Q: What surface does the binder cover on this target, a WhiB family transcriptional regulator from Corynebacterium?

The target sequence is MSAVMLTEVWQDRAKCLGRPVNDYDLAIGGWKDKRGRAAQLCQGCPVIAECAQDVLEMGVFGLVRAGIWFEGRAPIKQSKHPKTIRLRQLAEGADRG

The starting nanobody is QVQLQESGGGLVQAGGSLRLSCAAAGRTSSIYKVGWFRQAPGKEREFVGTMRWSDGSTYYADSVKGRFIISRDNAKNTVYLQMNSLKPEDTAVYYCAALVLSRPYVFYYIYWGQGTQVTVSS

A model of the two together, with the target as the first chain:
């Protein structure tokens, strides 16, 4: 039985893999503490630094990524916005666990 | 895989109304959300509102809530931004964006339109 060698990507280790996307859409459900909920959703994710780096490169809106709710803000790498600063901090944490 | 084209921008007096359109083409069934954003000169692009593709539910920035309405024409794959009670601070280039899931969870792409200018004069 020959095997096709699959390329390993960081997304295959993500906590959110296999979960419904609606769980990560905090516009749904009337959450009063969206910051706390977003942090809880990604707590313990083994690839949070990679996720943060990905958001800095690609942007996001309307989803939780890296424990942060992006209401509709697409981050800009050079932005002084607090969420972008936090993304940079999380991405830098990938240096050493 | 998704192409977006905005239209409907122009010059309008304060207090007036304008409707922007965002025509979507390509693999539109893969769209999870469409968003409207705007960028004024010298400022970062800011959120205006979003619509979830599957059920049409909407979410708005506080600065436009109650004045702007996002709607969709499923037959034409077109999303609209109805802008009412316009103010000079609404002057910006307006962009639509589509968030597309390649798989339901961790894989996504964002496609952007080219933008349409809205100018609100007093």
């Amino acid at each position: 039985m020959s095997a096709v060698m699959l390329t390993e990507v960081w997304q295959d280790r993500a906590k959110c893999l296999g979960r419904p996307v609606n769980d990560y859409d905090l516009a749904i459900g009337g959450w009063k503490d969206k910051r706390g909920r977003a942090a809880q959703l990604c707590q313990g994710c083994p690839v949070i630094a990679e996720c943060a780096q990905d958001v800095l490169e690609m942007g996001v809106f309307g989803l939780v990524r890296a424990g942060i709710w992006f209401e509709g803000r697409a981050p800009i790498k050079q932005s002084k916005h607090p969420k972008t600063i936090r993304l940079r901090q999380l991405a830098e944490g990938a240096d050493r666990g | 895989q998704v192409q977006l084209q905005e239209s409907g921008g122009g010059l309008v007096q304060a207090g007036g109304s304008l409707r922007l359109s965002c025509a979507a083409a390509g693999r539109t069934s893969s769209i999870y959300k469409v968003g409207w954003f705007r960028q004024a000169p010298g400022k970062e692009r800011e959120f205006v509102g979003t619509m979830r593709w599957s059920d049409g539910s909407t979410y708005y920035a506080d600065s436009v809530k109650g004045r702007f309405i996002i709607s969709r024409d499923n037959a034409k794959n077109t999303v609209y931004l109805q802008m009412n009670s316009l103010k000079p601070e609404d002057t910006a280039v307006y962009y639509c964006a589509a968030l597309v899931l390649s798989r339901p969870y961790v894989f996504y792409y964002i496609y952007w339109g080219q933008g349409t200018q809205v100018t609100v004069s007093s």

A: It covers a hydrophobic patch around target Val60, Phe61 and Leu63, the acidic Asp25, and neighboring helices and loops. Numbering is sequential along each chain, not an antibody scheme. All structures and binding effects here are computer predictions, not laboratory measurements. Each round changes the template, the best binder so far.

Q: The first round is p.Lys33Tyr, in CDR1. This lysine forms a salt bridge with target Asp25 and a hydrogen bond to the Gly62 backbone. What happens?

A: The calculation strongly disfavors it and finds no reliable pose. Losing the positive charge probably contributes.

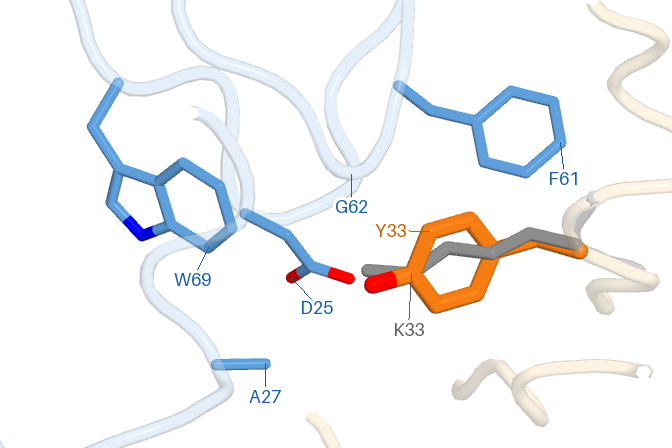
The p.Lys33Tyr variant overlaid on the earlier pose near target Asp25 and Gly62, with the old side chain gray, the new orange and target residues blue. Throughout, dashed lines are the polar contacts of just the one model drawn; the text follows the consensus of the predictions, so the two can differ.

Q: What about p.Thr50Phe in CDR2, where threonine rests against target Phe61?

A: Predicted binding is improved, and this becomes the template. The ring also reaches target Ala27 and Gly62, presumably burying more surface.

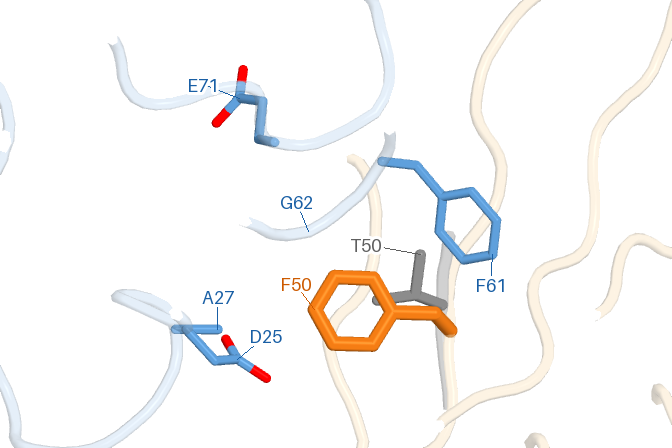
The p.Thr50Phe change beside target Ala27, Phe61 and Gly62.

Q: In CDR3, Tyr108 contacts target Met58, Val60 and Leu63, and hydrogen-bonds to Arg65 and the Gly59 backbone. How does p.Tyr108Phe fare?

A: It is predicted to impair binding. Both hydrogen bonds vanish and the ring touches only target Val21 and Leu63, suggesting that the hydroxyl holds it in place.

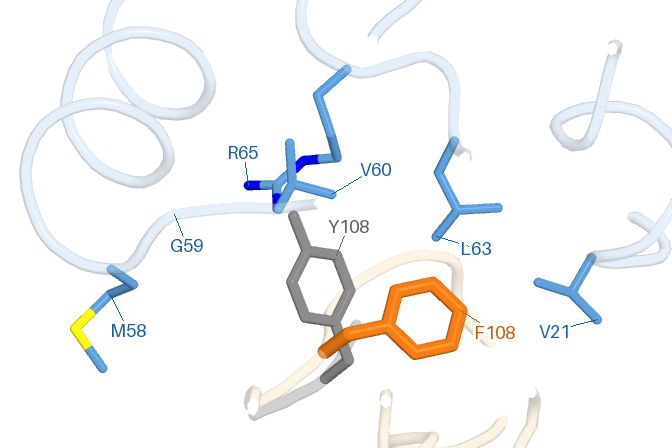
The p.Tyr108Phe change with target Val21, Gly59, Leu63 and Arg65.

Q: Next is p.Tyr105Gln + p.Tyr109Thr, in CDR3. Tyr105 touches target Val21, while Tyr109 grazes Met58.

A: The calculation favors the pair, which is carried forward. Gln105 lies along target Cys16, Leu17 and Gly18, and Thr109 remains peripheral. The loop may sit better, but neither change can be credited alone.

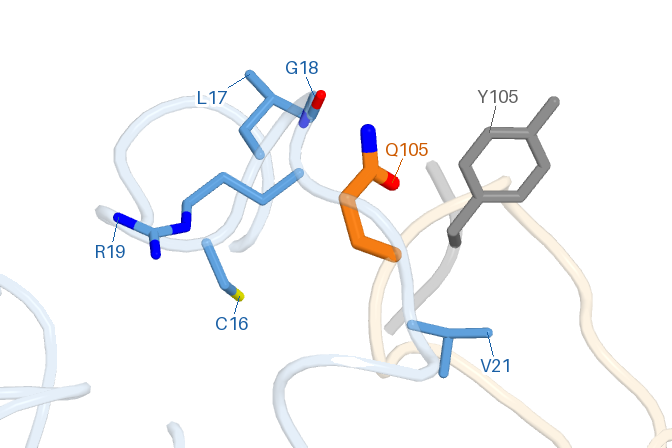
The p.Tyr105Gln change near target Cys16, Leu17 and Gly18.

Q: And p.Tyr32Phe + p.Tyr59Ile? Tyr32 in CDR1 touches target Val21 and hydrogen-bonds to Asn22; Tyr59 in CDR2 meets Ala27 and Glu71.

A: Predicted binding is reduced. Phe32 adds target Leu63 but loses the hydrogen bond, and Ile59 misses Glu71. Either loss could contribute.

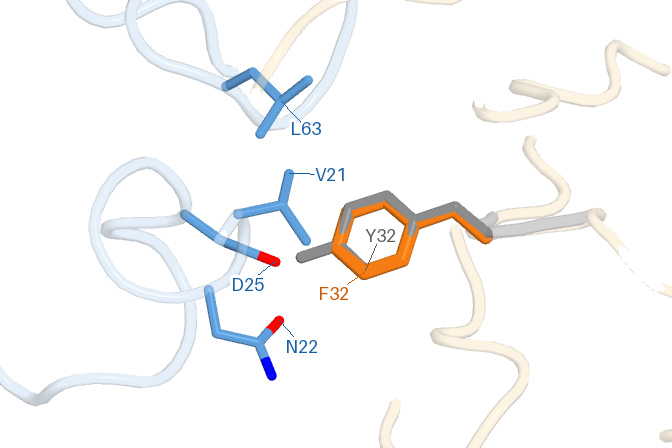
The p.Tyr32Phe change with target Val21, Asn22 and Leu63.

Q: Consider p.Ser102Glu + p.Arg103Glu + p.Gln105Tyr + p.Tyr108Asp. In CDR3, Ser102 has no lasting contact, Arg103 pairs with target Asp12, Gln105 lines Cys16 to Gly18, and Tyr108 spans the hydrophobic patch.

A: This is predicted to destabilize the complex greatly. Neither glutamate holds a contact, and Tyr105 hydrogen-bonds to target Asp12. Asp108 pairs with target Arg65, probably poor compensation for the ring's packing.

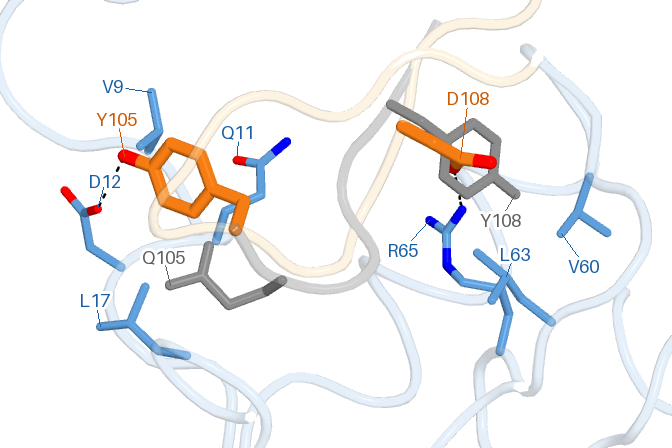
The p.Tyr108Asp and p.Gln105Tyr changes near target Asp12, Leu17 and Arg65.

Q: What does p.Lys33Gly do, given the lysine's contacts with target Asp25, Phe61 and Gly62?

A: Predicted binding is sharply reduced. Glycine keeps none of them, so the side chain appears to be an anchor.

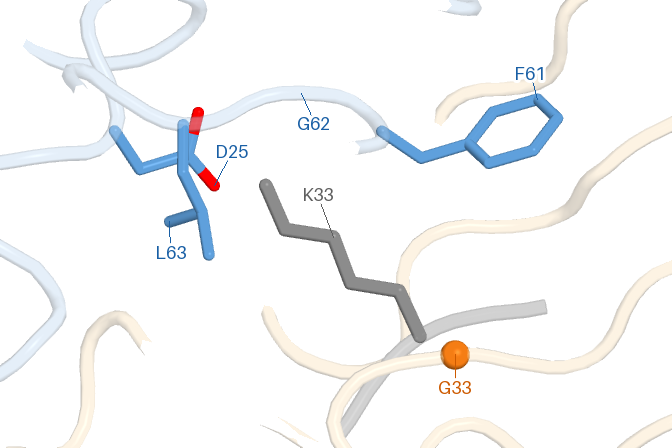
The p.Lys33Gly change beside target Asp25, Phe61 and Gly62.

Q: Now take p.Lys33Tyr + p.Phe50Thr + p.Gln105Tyr + p.Phe107Arg. Lys33 pairs with target Asp25, Phe50 covers Phe61 and Gly62, Gln105 meets Leu17, and CDR3's Phe107 contacts Trp10, Gln11, Ala14 and Cys16.

A: The set is disfavored by the calculation. Tyr33 hydrogen-bonds to target Asp25 and Thr50 keeps Phe61, but Tyr105 and Arg107 hardly engage. Lost charge pairing and packing may both matter.

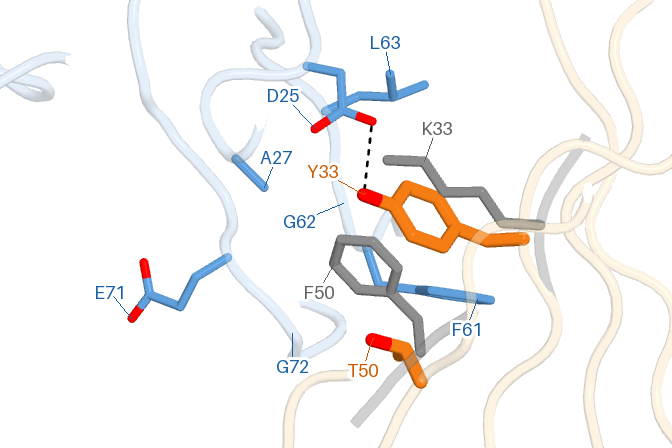
The p.Lys33Tyr and p.Phe50Thr changes with target Asp25, Phe61 and Gly62.

Q: How about p.Tyr32Trp, at the residue touching target Val21 and Asn22?

A: Predicted binding is essentially unchanged, so the template stays. Tryptophan contacts target Val21, Asp25 and Leu63, perhaps offsetting the lost hydrogen bond.

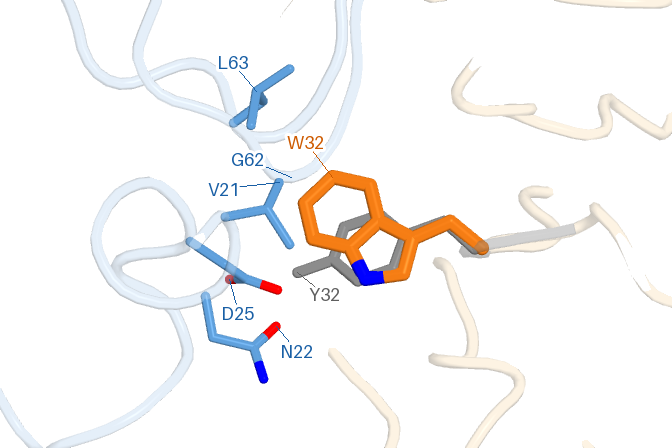
The p.Tyr32Trp change with target Val21, Asp25 and Leu63.

Q: Leu99 in CDR3 sits against target Phe61 and Leu63. What comes of p.Leu99Val?

A: It is predicted to impair binding severely. Valine retains target Phe61 but seems too short for Leu63. Binder Arg52 also loses its salt bridge to target Asp25.

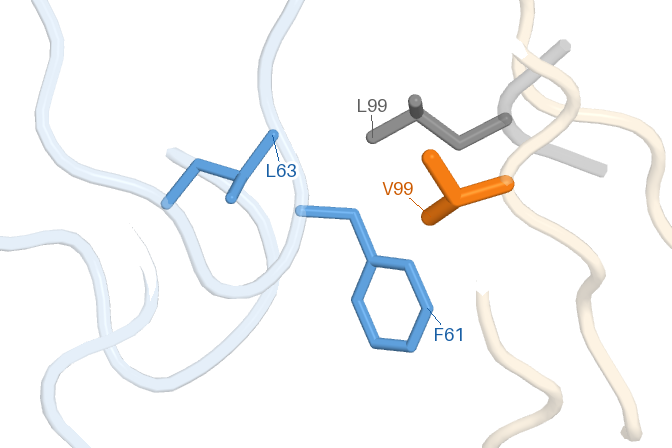
The p.Leu99Val change beside target Phe61 and Leu63.

Q: And p.Lys33Arg + p.Arg103Glu, where the old residues pair with target Asp25 and Asp12, respectively?

A: The calculation disfavors them. Arg33 reproduces the lysine's contacts, while Glu103 has no steady partner. An acid near target Asp12 is a plausible cause, though it is not tested alone.

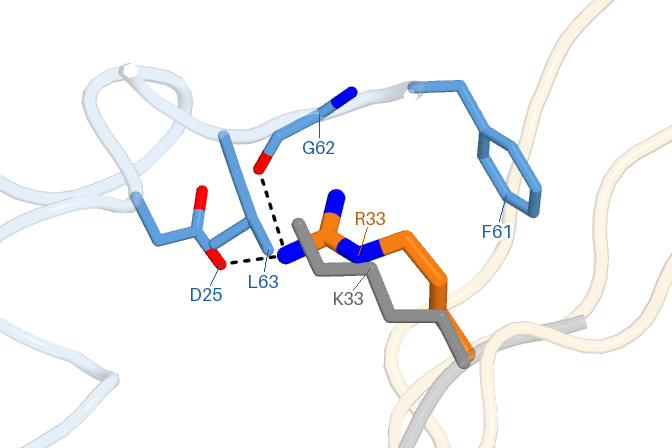
The p.Lys33Arg change with target Asp25, Phe61 and Gly62.

Q: What about p.Lys33Asp, again at the partner of target Asp25?

A: It is predicted to destabilize the complex. Asp33 still touches target Phe61 but probably repels Asp25. The contacts do not clearly explain why glycine fares worse still.

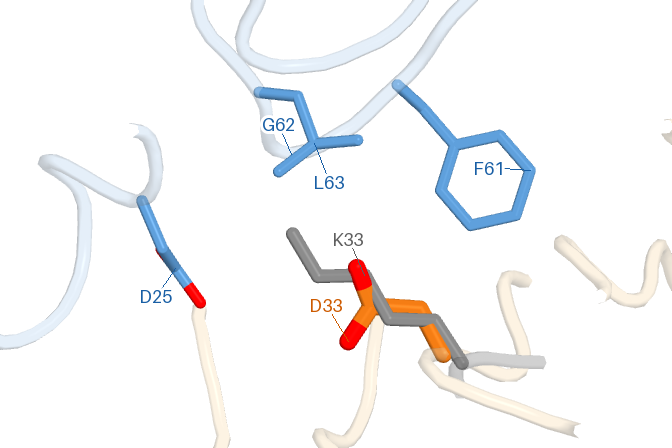
The p.Lys33Asp change near target Asp25 and Phe61.

Q: With p.Tyr32Asn, a small amide replaces the ring beside target Val21 and Asn22. What follows?

A: Predicted binding is about the same, and the template is kept. Asn32 only brushes target Val21, suggesting that the ring is dispensable here.

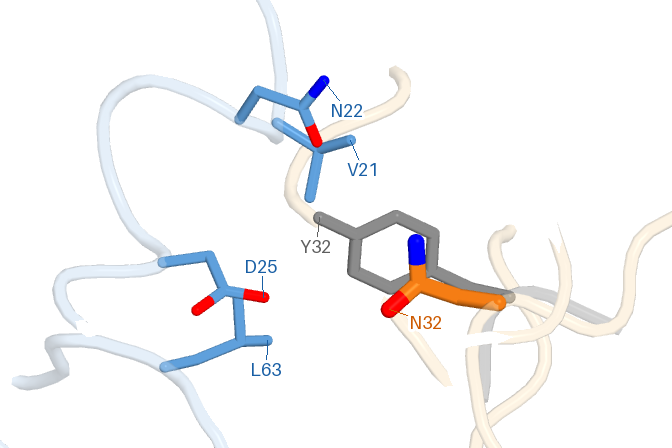
The p.Tyr32Asn change near target Val21 and Asn22.

Q: Then comes p.Tyr32Lys + p.Val34Ala, in CDR1. Tyr32 meets target Val21 and Asn22, and Val34 scarcely touches Phe61.

A: The pair is strongly disfavored by the calculation. Lys32 makes no lasting contact and Ala34 stays marginal. Since asparagine is tolerated at 32, lost contacts hardly explain this; the new charge or altered packing inside the nanobody might.

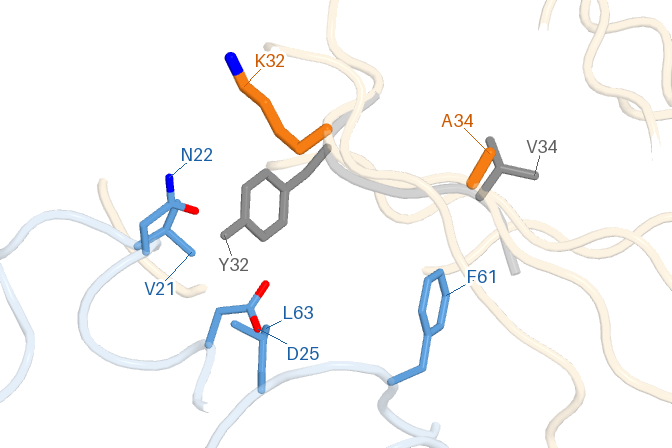
The p.Tyr32Lys + p.Val34Ala changes with target Val21, Asn22 and Phe61.

Q: What of p.Ala97Pro + p.Gln105Thr + p.Phe107Leu + p.Ile110Phe, all in CDR3? Ala97 touches target Phe61, Gln105 lines Cys16 to Gly18, Phe107 lies by Trp10 and Ala14, and Ile110 covers Met58 through Phe61.

A: Predicted binding is greatly reduced. Pro97 keeps target Phe61, but Thr105 loses Gly18, Leu107 trades Ala14 and Cys16 for Arg65, and Phe110 loses Val60. The loop may fit less well, with no single culprit evident.

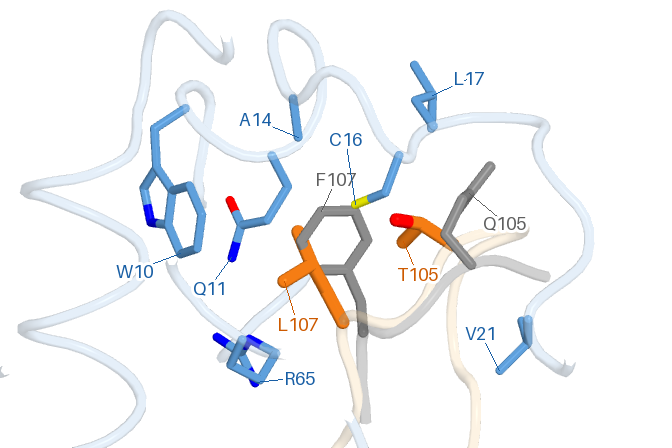
The p.Phe107Leu and p.Gln105Thr changes near target Trp10, Cys16 and Leu17.

Q: How does p.Ile110Glu fare, where isoleucine covers target Met58 through Phe61?

A: It is predicted to destabilize the complex markedly. Glutamate pairs with target Arg73 but keeps only Phe61 of the old contacts. A charge probably suits this nonpolar surface poorly.

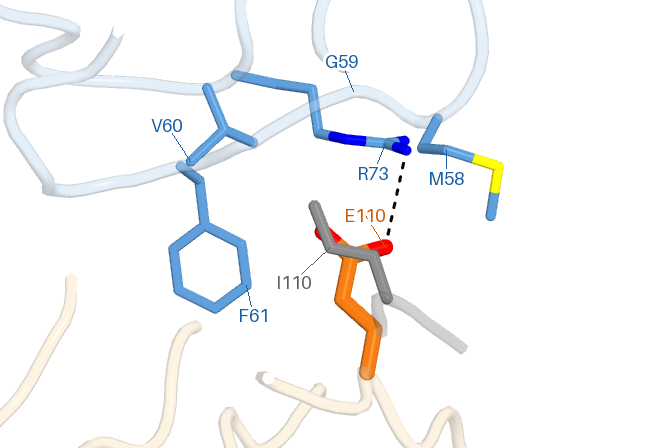
The p.Ile110Glu change with target Val60, Phe61 and Arg73.

Q: Take p.Lys33Arg + p.Phe50Thr + p.Arg103Gly + p.Gln105Gly. The old residues contact target Asp25, Phe61, Asp12 and Leu17, respectively, among others.

A: This is predicted to improve binding and becomes the template. Arg33 preserves the lysine's contacts, Thr50 grazes target Phe61, Gly103 has no steady contact, and Gly105 forms a backbone-to-backbone hydrogen bond with target Arg19. The glycines may let CDR3 settle closer, but no change is isolated.

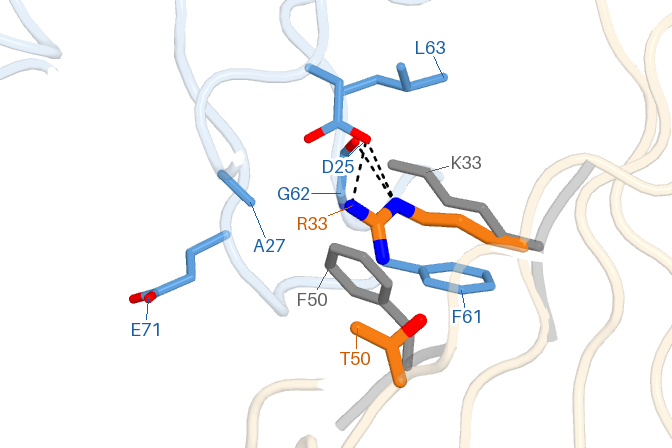
The p.Lys33Arg and p.Phe50Thr changes beside target Asp25, Phe61 and Gly62.

Q: And p.Gly105Arg + p.Phe107Arg + p.Tyr108Ala + p.Ile110Leu? Gly105 bonds to target Arg19, Phe107 lies by Trp10 and Leu17, and Tyr108 and Ile110 flank Val60.

A: The calculation disfavors this combination. Arg105 and Arg107 pair with target Asp12 and Asp54, but Ala108 loses contact and Leu110 misses Val60. The salt bridges apparently cannot replace the lost packing and hydrogen bonds.

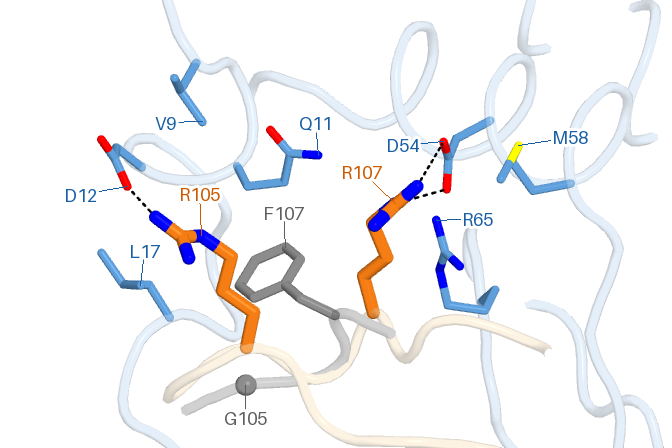
The p.Phe107Arg and p.Gly105Arg changes near target Gln11, Asp12 and Asp54.

Q: What happens with p.Leu99Arg + p.Ile110Met? Leu99 contacts target Phe61 and Leu63, and Ile110 covers Gly59 through Phe61.

A: They are predicted to impair binding drastically, and no dependable pose emerges. Forcing arginine against the hydrophobic patch is a likely cause, though methionine may contribute.

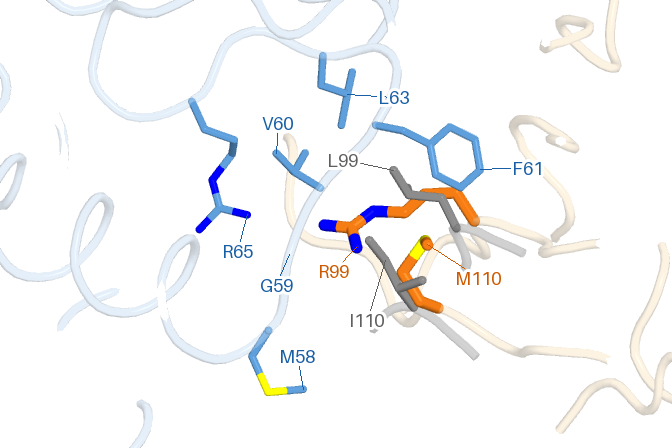
The p.Leu99Arg + p.Ile110Met changes near target Val60, Phe61 and Leu63.

Q: Which design is best overall?

A: The template from round 17, carrying p.Lys33Arg + p.Arg103Gly + p.Tyr105Gly + p.Tyr109Thr relative to the start. Its predicted binding is far better, and its interface is modelled with confidence.

Its sequence is QVQLQESGGGLVQAGGSLRLSCAAAGRTSSIYRVGWFRQAPGKEREFVGTMRWSDGSTYYADSVKGRFIISRDNAKNTVYLQMNSLKPEDTAVYYCAALVLSGPGVFYTIYWGQGTQVTVSS

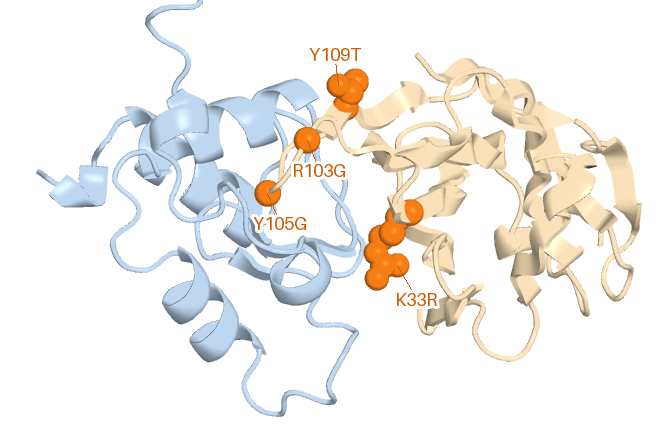
The final complex, with the target pale blue, the binder pale orange and side chains differing from the start as orange spheres.

Q: So what does this target want from a binder?

A: The predictions favor lysine or arginine at binder position 33, joining binder Arg52 against target Asp25. They favor leucine at 99 and isoleucine at 110 over the patch around target Phe61, and tyrosine at 108 for both packing and hydrogen bonds. The best design also keeps Phe107 against the target's Trp10 region and has glycines at 103 and 105, though these are supported only in combination.

Binder position 32 tolerates tryptophan or asparagine. Phenylalanine helps at 50 on the starting background, yet the best design does without it. The predictions argue against removing the positive charge at 33, shortening Leu99, dropping the Tyr108 hydroxyl, or trading hydrophobic packing for new salt bridges.